How does a small protein grip a surface that mixes greasy side chains, charged groups and the polar backbone of a strand, when each asks for a different kind of partner? That is the problem posed by this site on Peptidase C13 from Dyella.

Target sequence: MLTSIAFALLAGSQPAAATDTFTARVQRAKMAEAGASGPAYQKQFWAKTGNPMTDALKACLASNAPADKSPFTLVADISPDGHPLNVEVRAPTPVAKCLAGQFSAWTFPVPPKLTGSVNYPVEIDVSM

Starting minibinder, 87 residues: GADDADDVLIKPLPASASGSQKIYVPPLDDPDPEALLGKIRDDYFAVPDGEEEISEEQRERIERLREYFREFEEEVRRVYEEYRRRR

Co-folded model of the target and the binder:
């Protein structure tokens, strides 16, 4: 009986996927907003998501009472068809995680095209 | 109705001078709403590194944002006054 022991460890430098740090995502979102189409998209984004955002924050504060109201930042990438991807929060308080979960379920206005990027980065600072 | 009291005002502002969209959730029961508004203003108009790098376009954007922020302050003051009258 032959024993199957073959584990070929693929010895190769796997290039680290370009890992976006949270700070790098924040900076790219600020650059996208500063671009020519950024202000117009921010207006559409707020017009569509302002009420859902308000409702979600109120619900998250209530469902996590007594709430940790430490400020947090949310970043996401908006796909060309308006779906949020890679939603991430810092600091990840229960309220921040609650908002991120709700945010992940929404659809957003179709974002502008950016040179060199498929998705449109957004960044929202919440101060309570 | 007795106690509608713990409403907060949640209003996103246009992207700040630093390029971030900001949401402020001021508590309506704050005893010093003017000090709170001052802190919000300082945060909203904080400029990133390199003060000498403010372009003309950035300067004009900041001036437009000052008008919007004035309206925001007036709205917050109205809501605070109404909230306190109900108390």

The structures here are modeled rather than measured, so take every effect on binding as a prediction.

At the start, binder residues Q21, I23 and V25 form backbone hydrogen bonds with the target strand at D125 and S127. Binder I10 and P12 rest against helical parts of the target, and polar contacts reach target K30, E33 and E123. Each variant is built from, and compared with, the best design so far, which we call the parent sequence. All changes are in the binder.

Do you think P12L+Q21M+Y68F leaves the target bound more firmly than the starting sequence does?

Prediction: No, less firmly. In the parent, binder P12 lies against target W46, binder Q21 shares a backbone hydrogen bond with target D125, and binder Y68 has no lasting contact. The variant cannot be placed reliably on the target, and we cannot single out one change as the cause.

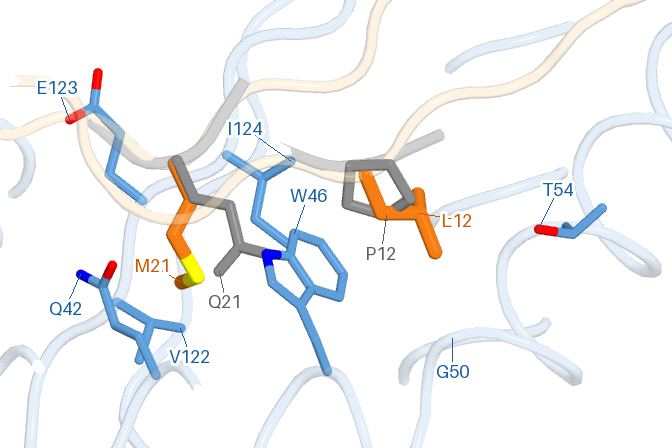
Q21M and P12L near target Q42, W46, T54 and I124, with old side chains gray, new ones orange and target residues blue. Only one of the repeated predictions is pictured each time, with dashes for its possible hydrogen bonds; some don't hold up in repeat predictions, and the text doesn't count them.

Does K22H weaken binding?

Prediction: Yes, greatly. Binder K22 leans on target D125 and forms a salt bridge with it; with histidine, the binder's position becomes uncertain. Histidine is shorter and mostly uncharged at neutral pH, so losing the charge pair is a likely cause.

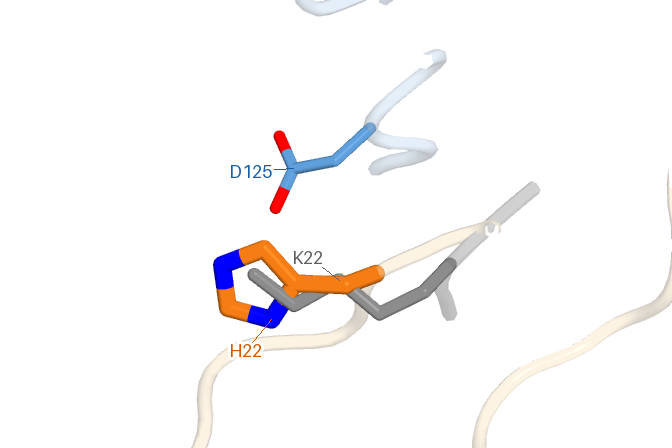
K22H beside target D125.

Does Q21P make the association less stable?

Prediction: Yes, much less stable. Binder Q21 bonds to the backbone of target D125 just before the binder's second strand, and the variant yields no dependable complex. Proline restricts backbone shape, which may be awkward in this particular sequence.

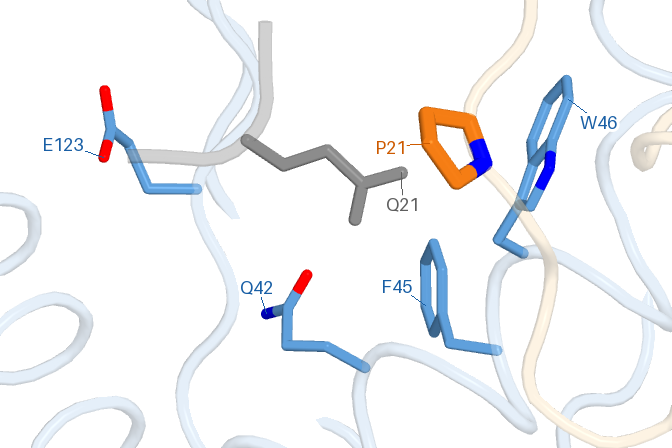
Q21P laid onto the parent's pose, near target Q42, F45, W46 and E123.

Should we expect P26L to boost binding?

Prediction: Yes, a large boost is likely. Neither residue holds a contact with the target, and binder R61 even loses its salt bridge to target E33, so contacts do not explain the gain. Perhaps leucine, which has the backbone NH that proline lacks, steadies the second strand. P26L joins the parent sequence.

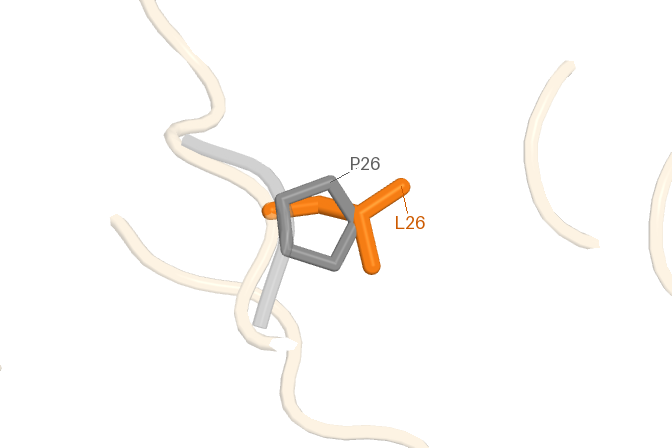
P26L, with no target residue near enough to draw.

How is binding affected by S20Y+I23N+V25L?

Prediction: Very negatively. Binder S20 hydrogen-bonds to target K30 and E123, binder I23 nestles among target W46, M53, I124 and V126, and binder V25 meets target M128. No convincing arrangement survives the changes. Polar asparagine in a hydrophobic pocket is a natural suspect, though either companion could contribute.

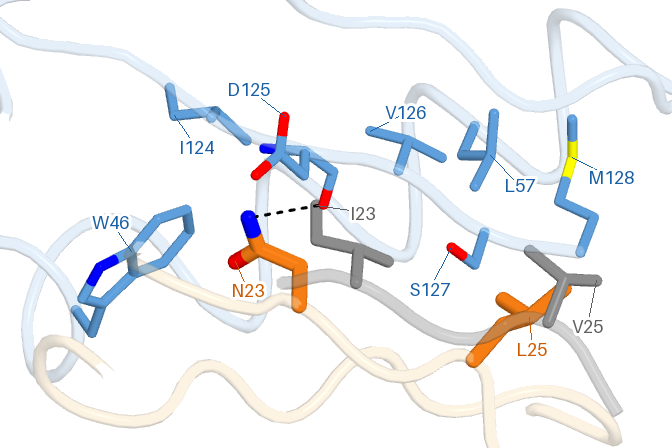
I23N and V25L near target W46, L57 and I124 through M128.

Would you say D4S+L13D+Q21R holds the target more firmly than the parent sequence does?

Prediction: No, less firmly. In the parent, binder Q21 touches target Q42, W46 and I124 and hydrogen-bonds to W46 and the D125 backbone; arginine only rests on W46. Binder L13 grazes target Q42 and W46, aspartate does not, and position 4 stays free.

The binder also shifts: its D7 pairs with target K58, its V8 takes over target T54 and L57 from I10, and its P12 leaves target W46. The new contacts apparently fail to repay the losses.

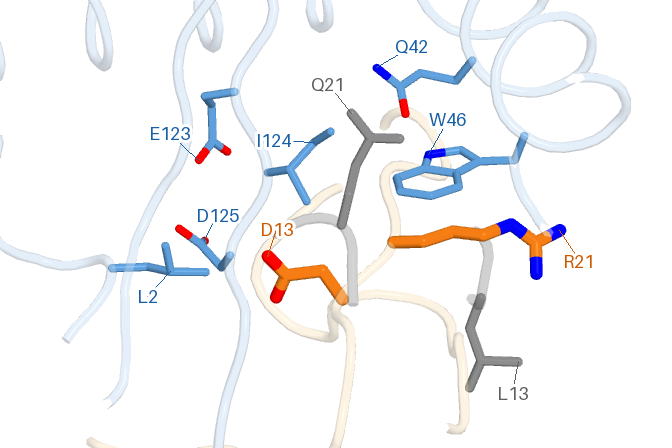
Q21R and L13D near target Q42, W46 and E123 through D125.

Does D3F+D4V+Q21H weaken binding?

Prediction: Yes, severely. Yet binder F3 gains contact with target G50, N51 and T54, while position 4 remains free. Binder H21 keeps target Q42, W46 and D125, giving up I124 and the hydrogen bond to W46 for bonds to E33 and the E123 backbone. These contacts offer no clear reason for so large a decline.

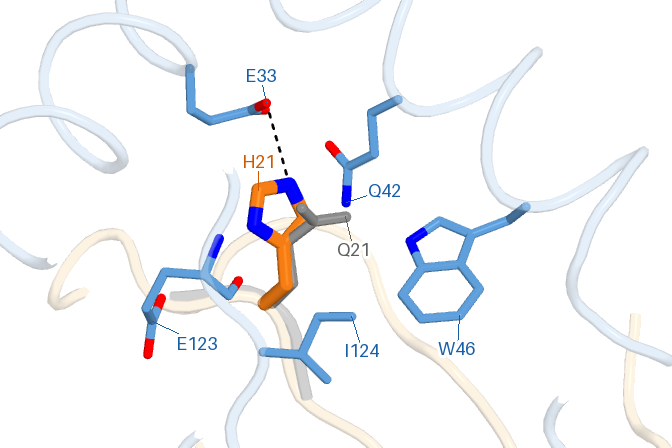
Q21H among target E33, Q42, W46, E123 and I124.

Does D3Y+I10D+S20L make the complex less stable?

Prediction: Yes, far less stable. In the parent, binder D3 has no steady partner, but I10 sits against target T54, L57 and K58, and binder S20 bonds to target K30 and E123. The variant has no trustworthy placement. Putting charge on a largely nonpolar contact and removing a hydrogen-bonding hydroxyl could each be costly.

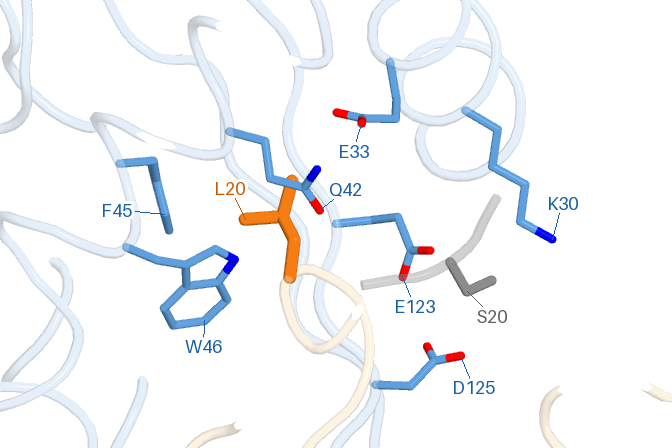
S20L laid onto the parent's pose, near target K30, E33, E123 and D125.

Should we expect a boost from D4I?

Prediction: No, expect little change. Neither aspartate nor isoleucine engages the target from this loop near the binder's N-terminus, which may be why such different chemistry is tolerated. The parent keeps D4.

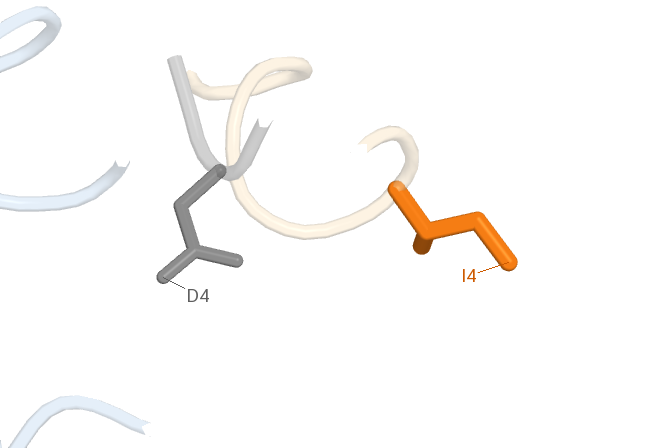
D4I, with the old binder laid onto the new pose and no target residue within drawing range.

How does Q21P+L65A+Y80F affect binding?

Prediction: Positively. Binder P21 loses glutamine's hydrogen bond to target W46 but still fits against Q42, W46 and I124, adds E123, and keeps the backbone bond to D125, presumably through its carbonyl. Binder positions 65 and 80 stay off the target. Elsewhere, binder P12, P14 and R64 gain target T54, Q42 and P39, respectively.

Recall that Q21P alone fares badly in the starting sequence. The difference may lie in P26L, the two helix changes or their combination. All three new changes are carried forward.

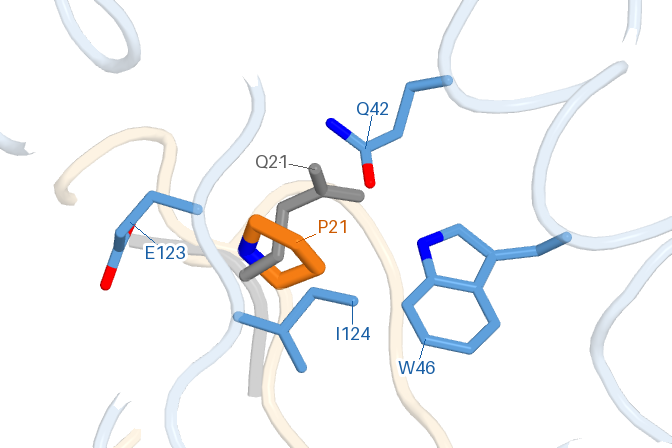
Q21P beside target Q42, W46, E123 and I124.

Do you suppose D6M+S18N+Y24A gives a firmer hold than the parent sequence?

Prediction: No, a much looser one. Binder D6 and S18 only brush target K58 and K30, respectively, whereas binder Y24 lies against target S127. The variant's placement is uncertain. Losing the tyrosine ring is a plausible cause, although this variant does not isolate it.

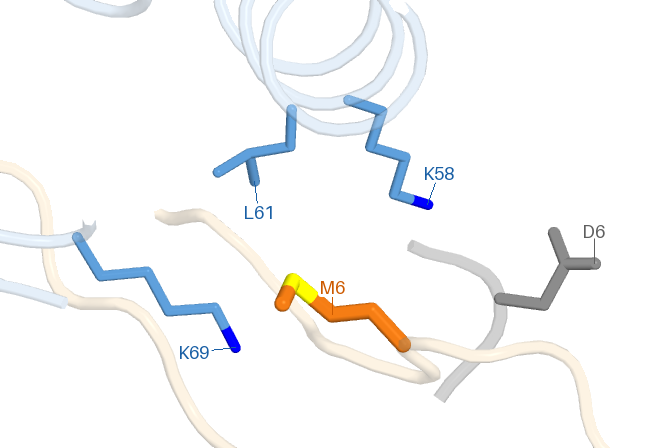
D6M near target K58, L61 and K69.

Does S20H weaken binding?

Prediction: Yes, it does. Serine hydrogen-bonds to target K30 and E123; histidine touches both but bonds only to E123. Binder R61 regains its salt bridge to target E33, but binder P12 loses target T54, and binder P14 and P21 lose target Q42. The larger ring may nudge the loop out of place.

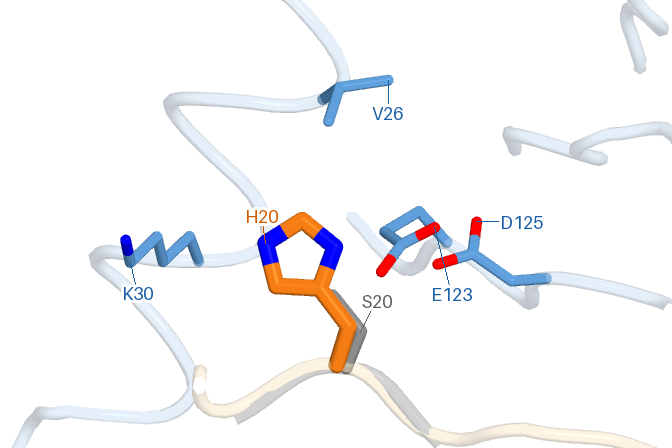
S20H near target V26, K30, E123 and D125.

Does L28M destabilize the association?

Prediction: No, stability is about the same. Neither side chain reaches the target from this loop. Binder D4 and A5 pick up target K69 and L61, respectively, and binder P14 lets go of target Q42, with no evident net benefit. L28 stays.

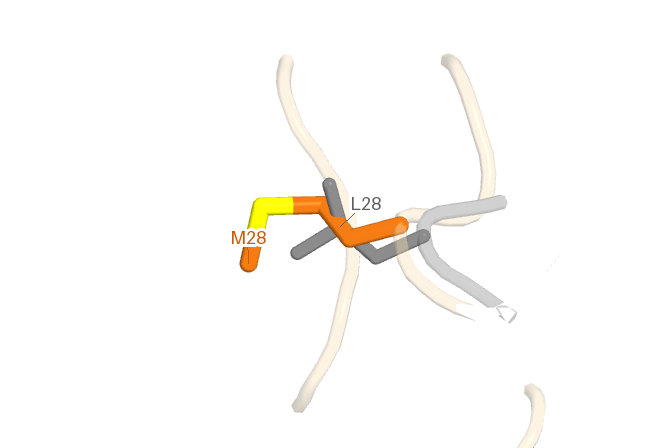
L28M, with no target residue close enough to show.

Should we expect S18D to strengthen binding?

Prediction: Yes, a gain is likely. Serine only skims target K30, while aspartate forms a salt bridge with it. That charge pair seems to outweigh two losses: binder S20's hydrogen bond to the same lysine and binder P14's contact with target Q42. S18D enters the parent sequence.

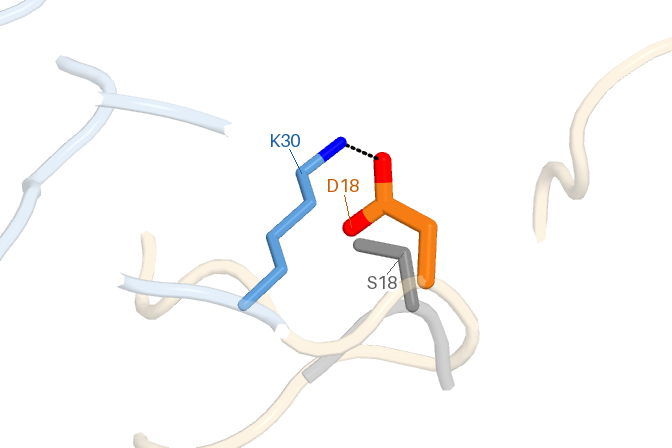
S18D beside target K30.

How is binding affected by R61M?

Prediction: Negatively. Binder R61 has only glancing contact with target A34, and methionine has no steady contact, which explains little. Since the arginine pairs with target E33 in some earlier models, its positive charge may help even at a distance.

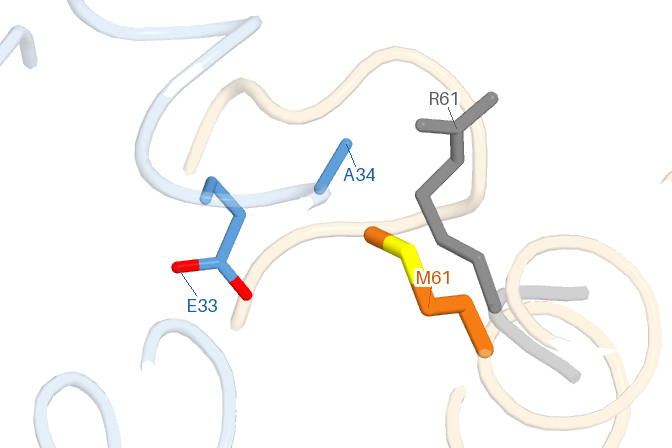
R61M near target E33 and A34.

What is your guess: does R41E leave the target more firmly bound?

Prediction: No, about as firmly. Neither charge contacts the target from this spot on the binder's first helix. Binder P14 and the A15 backbone gain contacts with target Q42 without apparent advantage, and the parent keeps R41.

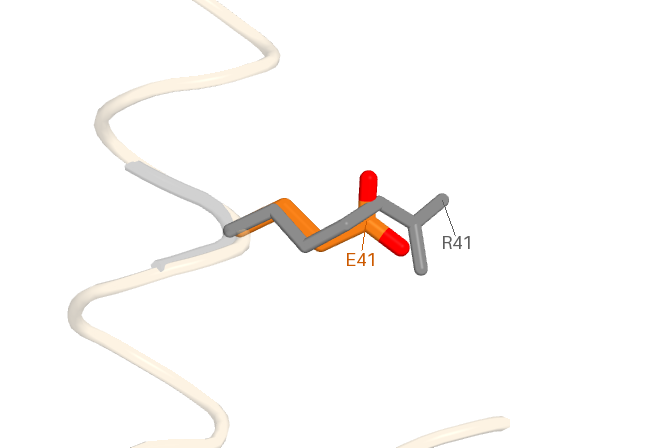
R41E, with no target residue within drawing range.

Does V25Y weaken binding?

Prediction: No, binding looks unaffected. Tyrosine preserves valine's backbone bond to target S127 and its contact with M128, and also reaches target L61 and K69. There seems to be room for a larger side chain but no reward for it, so V25 stays.

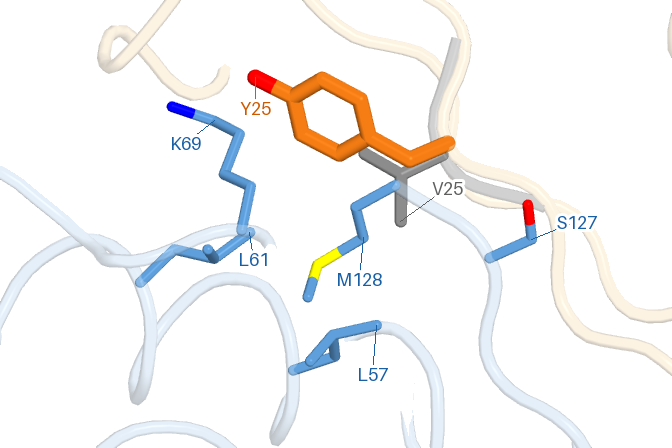
V25Y among target L57, L61, K69, S127 and M128.

Does V8A make the association less stable?

Prediction: No, it is about as stable. Binder V8 just grazes target K58, so alanine probably gives up little by falling short of it. The parent sequence is unchanged.

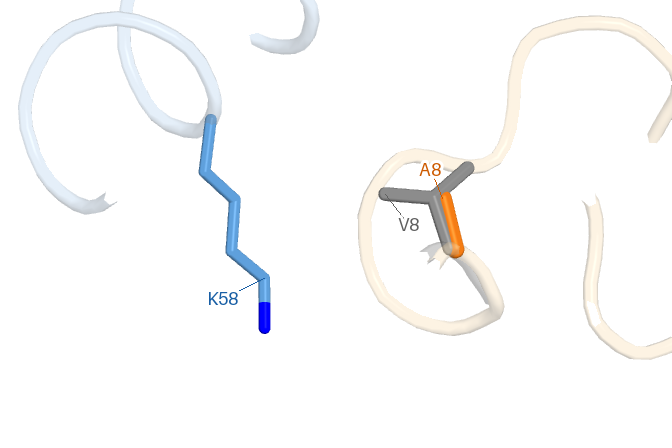
V8A near target K58.

Should we expect Y24T to boost binding?

Prediction: No, expect a steep decline. Binder Y24 rests on target S127, and with threonine no reliable complex emerges. Threonine generally suits strands, so the loss suggests that the tyrosine side chain itself matters, whether by covering the target or by supporting the binder's fold.

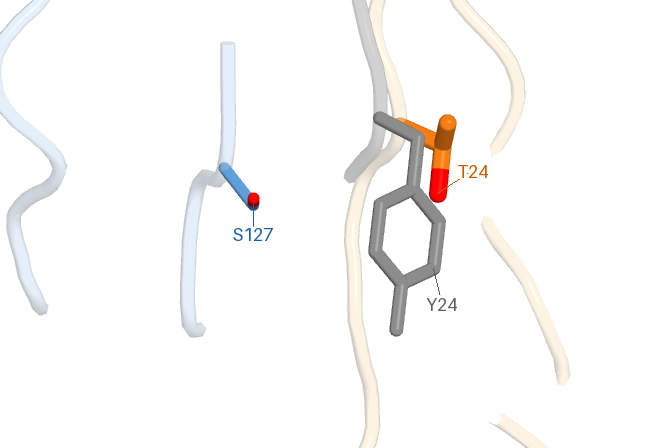
Y24T beside target S127.

The best design overall carries S18D+Q21P+P26L+L65A+Y80F. It is predicted to bind far better than the start, and its interface is modeled with confidence.

Final sequence: GADDADDVLIKPLPASADGSPKIYVLPLDDPDPEALLGKIRDDYFAVPDGEEEISEEQRERIERAREYFREFEEEVRRVFEEYRRRR

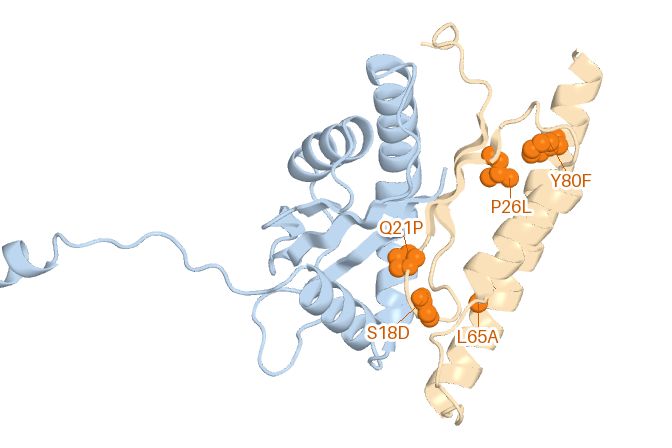
The whole final complex, with the target pale blue, the binder pale orange and side chains that differ from the start as orange spheres.

So what does this target want? The predictions favor a binder whose backbone at positions 21, 23 and 25 pairs with target D125 and S127. Around that pairing they favor nonpolar contacts: binder I23 among target W46, M53, I124 and V126, binder I10 against target T54, L57 and K58, and binder P12 and P14 on target W46. Position 24 prefers tyrosine to threonine, position 25 accepts valine or tyrosine, and position 26 prefers leucine to proline despite making no steady contact. Proline at 21 is favored only in the company of L26, A65 and F80.

At the polar edge, the predictions favor binder K22 opposite target D125, binder D18 opposite target K30, a small hydrogen-bonding serine at 20 for target E123, and arginine retained at 61. They argue against removing those charges or crowding position 20 and, less certainly because the changes come in groups, against polar residues at 10 and 23. Extra contacts at the margins do not by themselves improve predicted binding.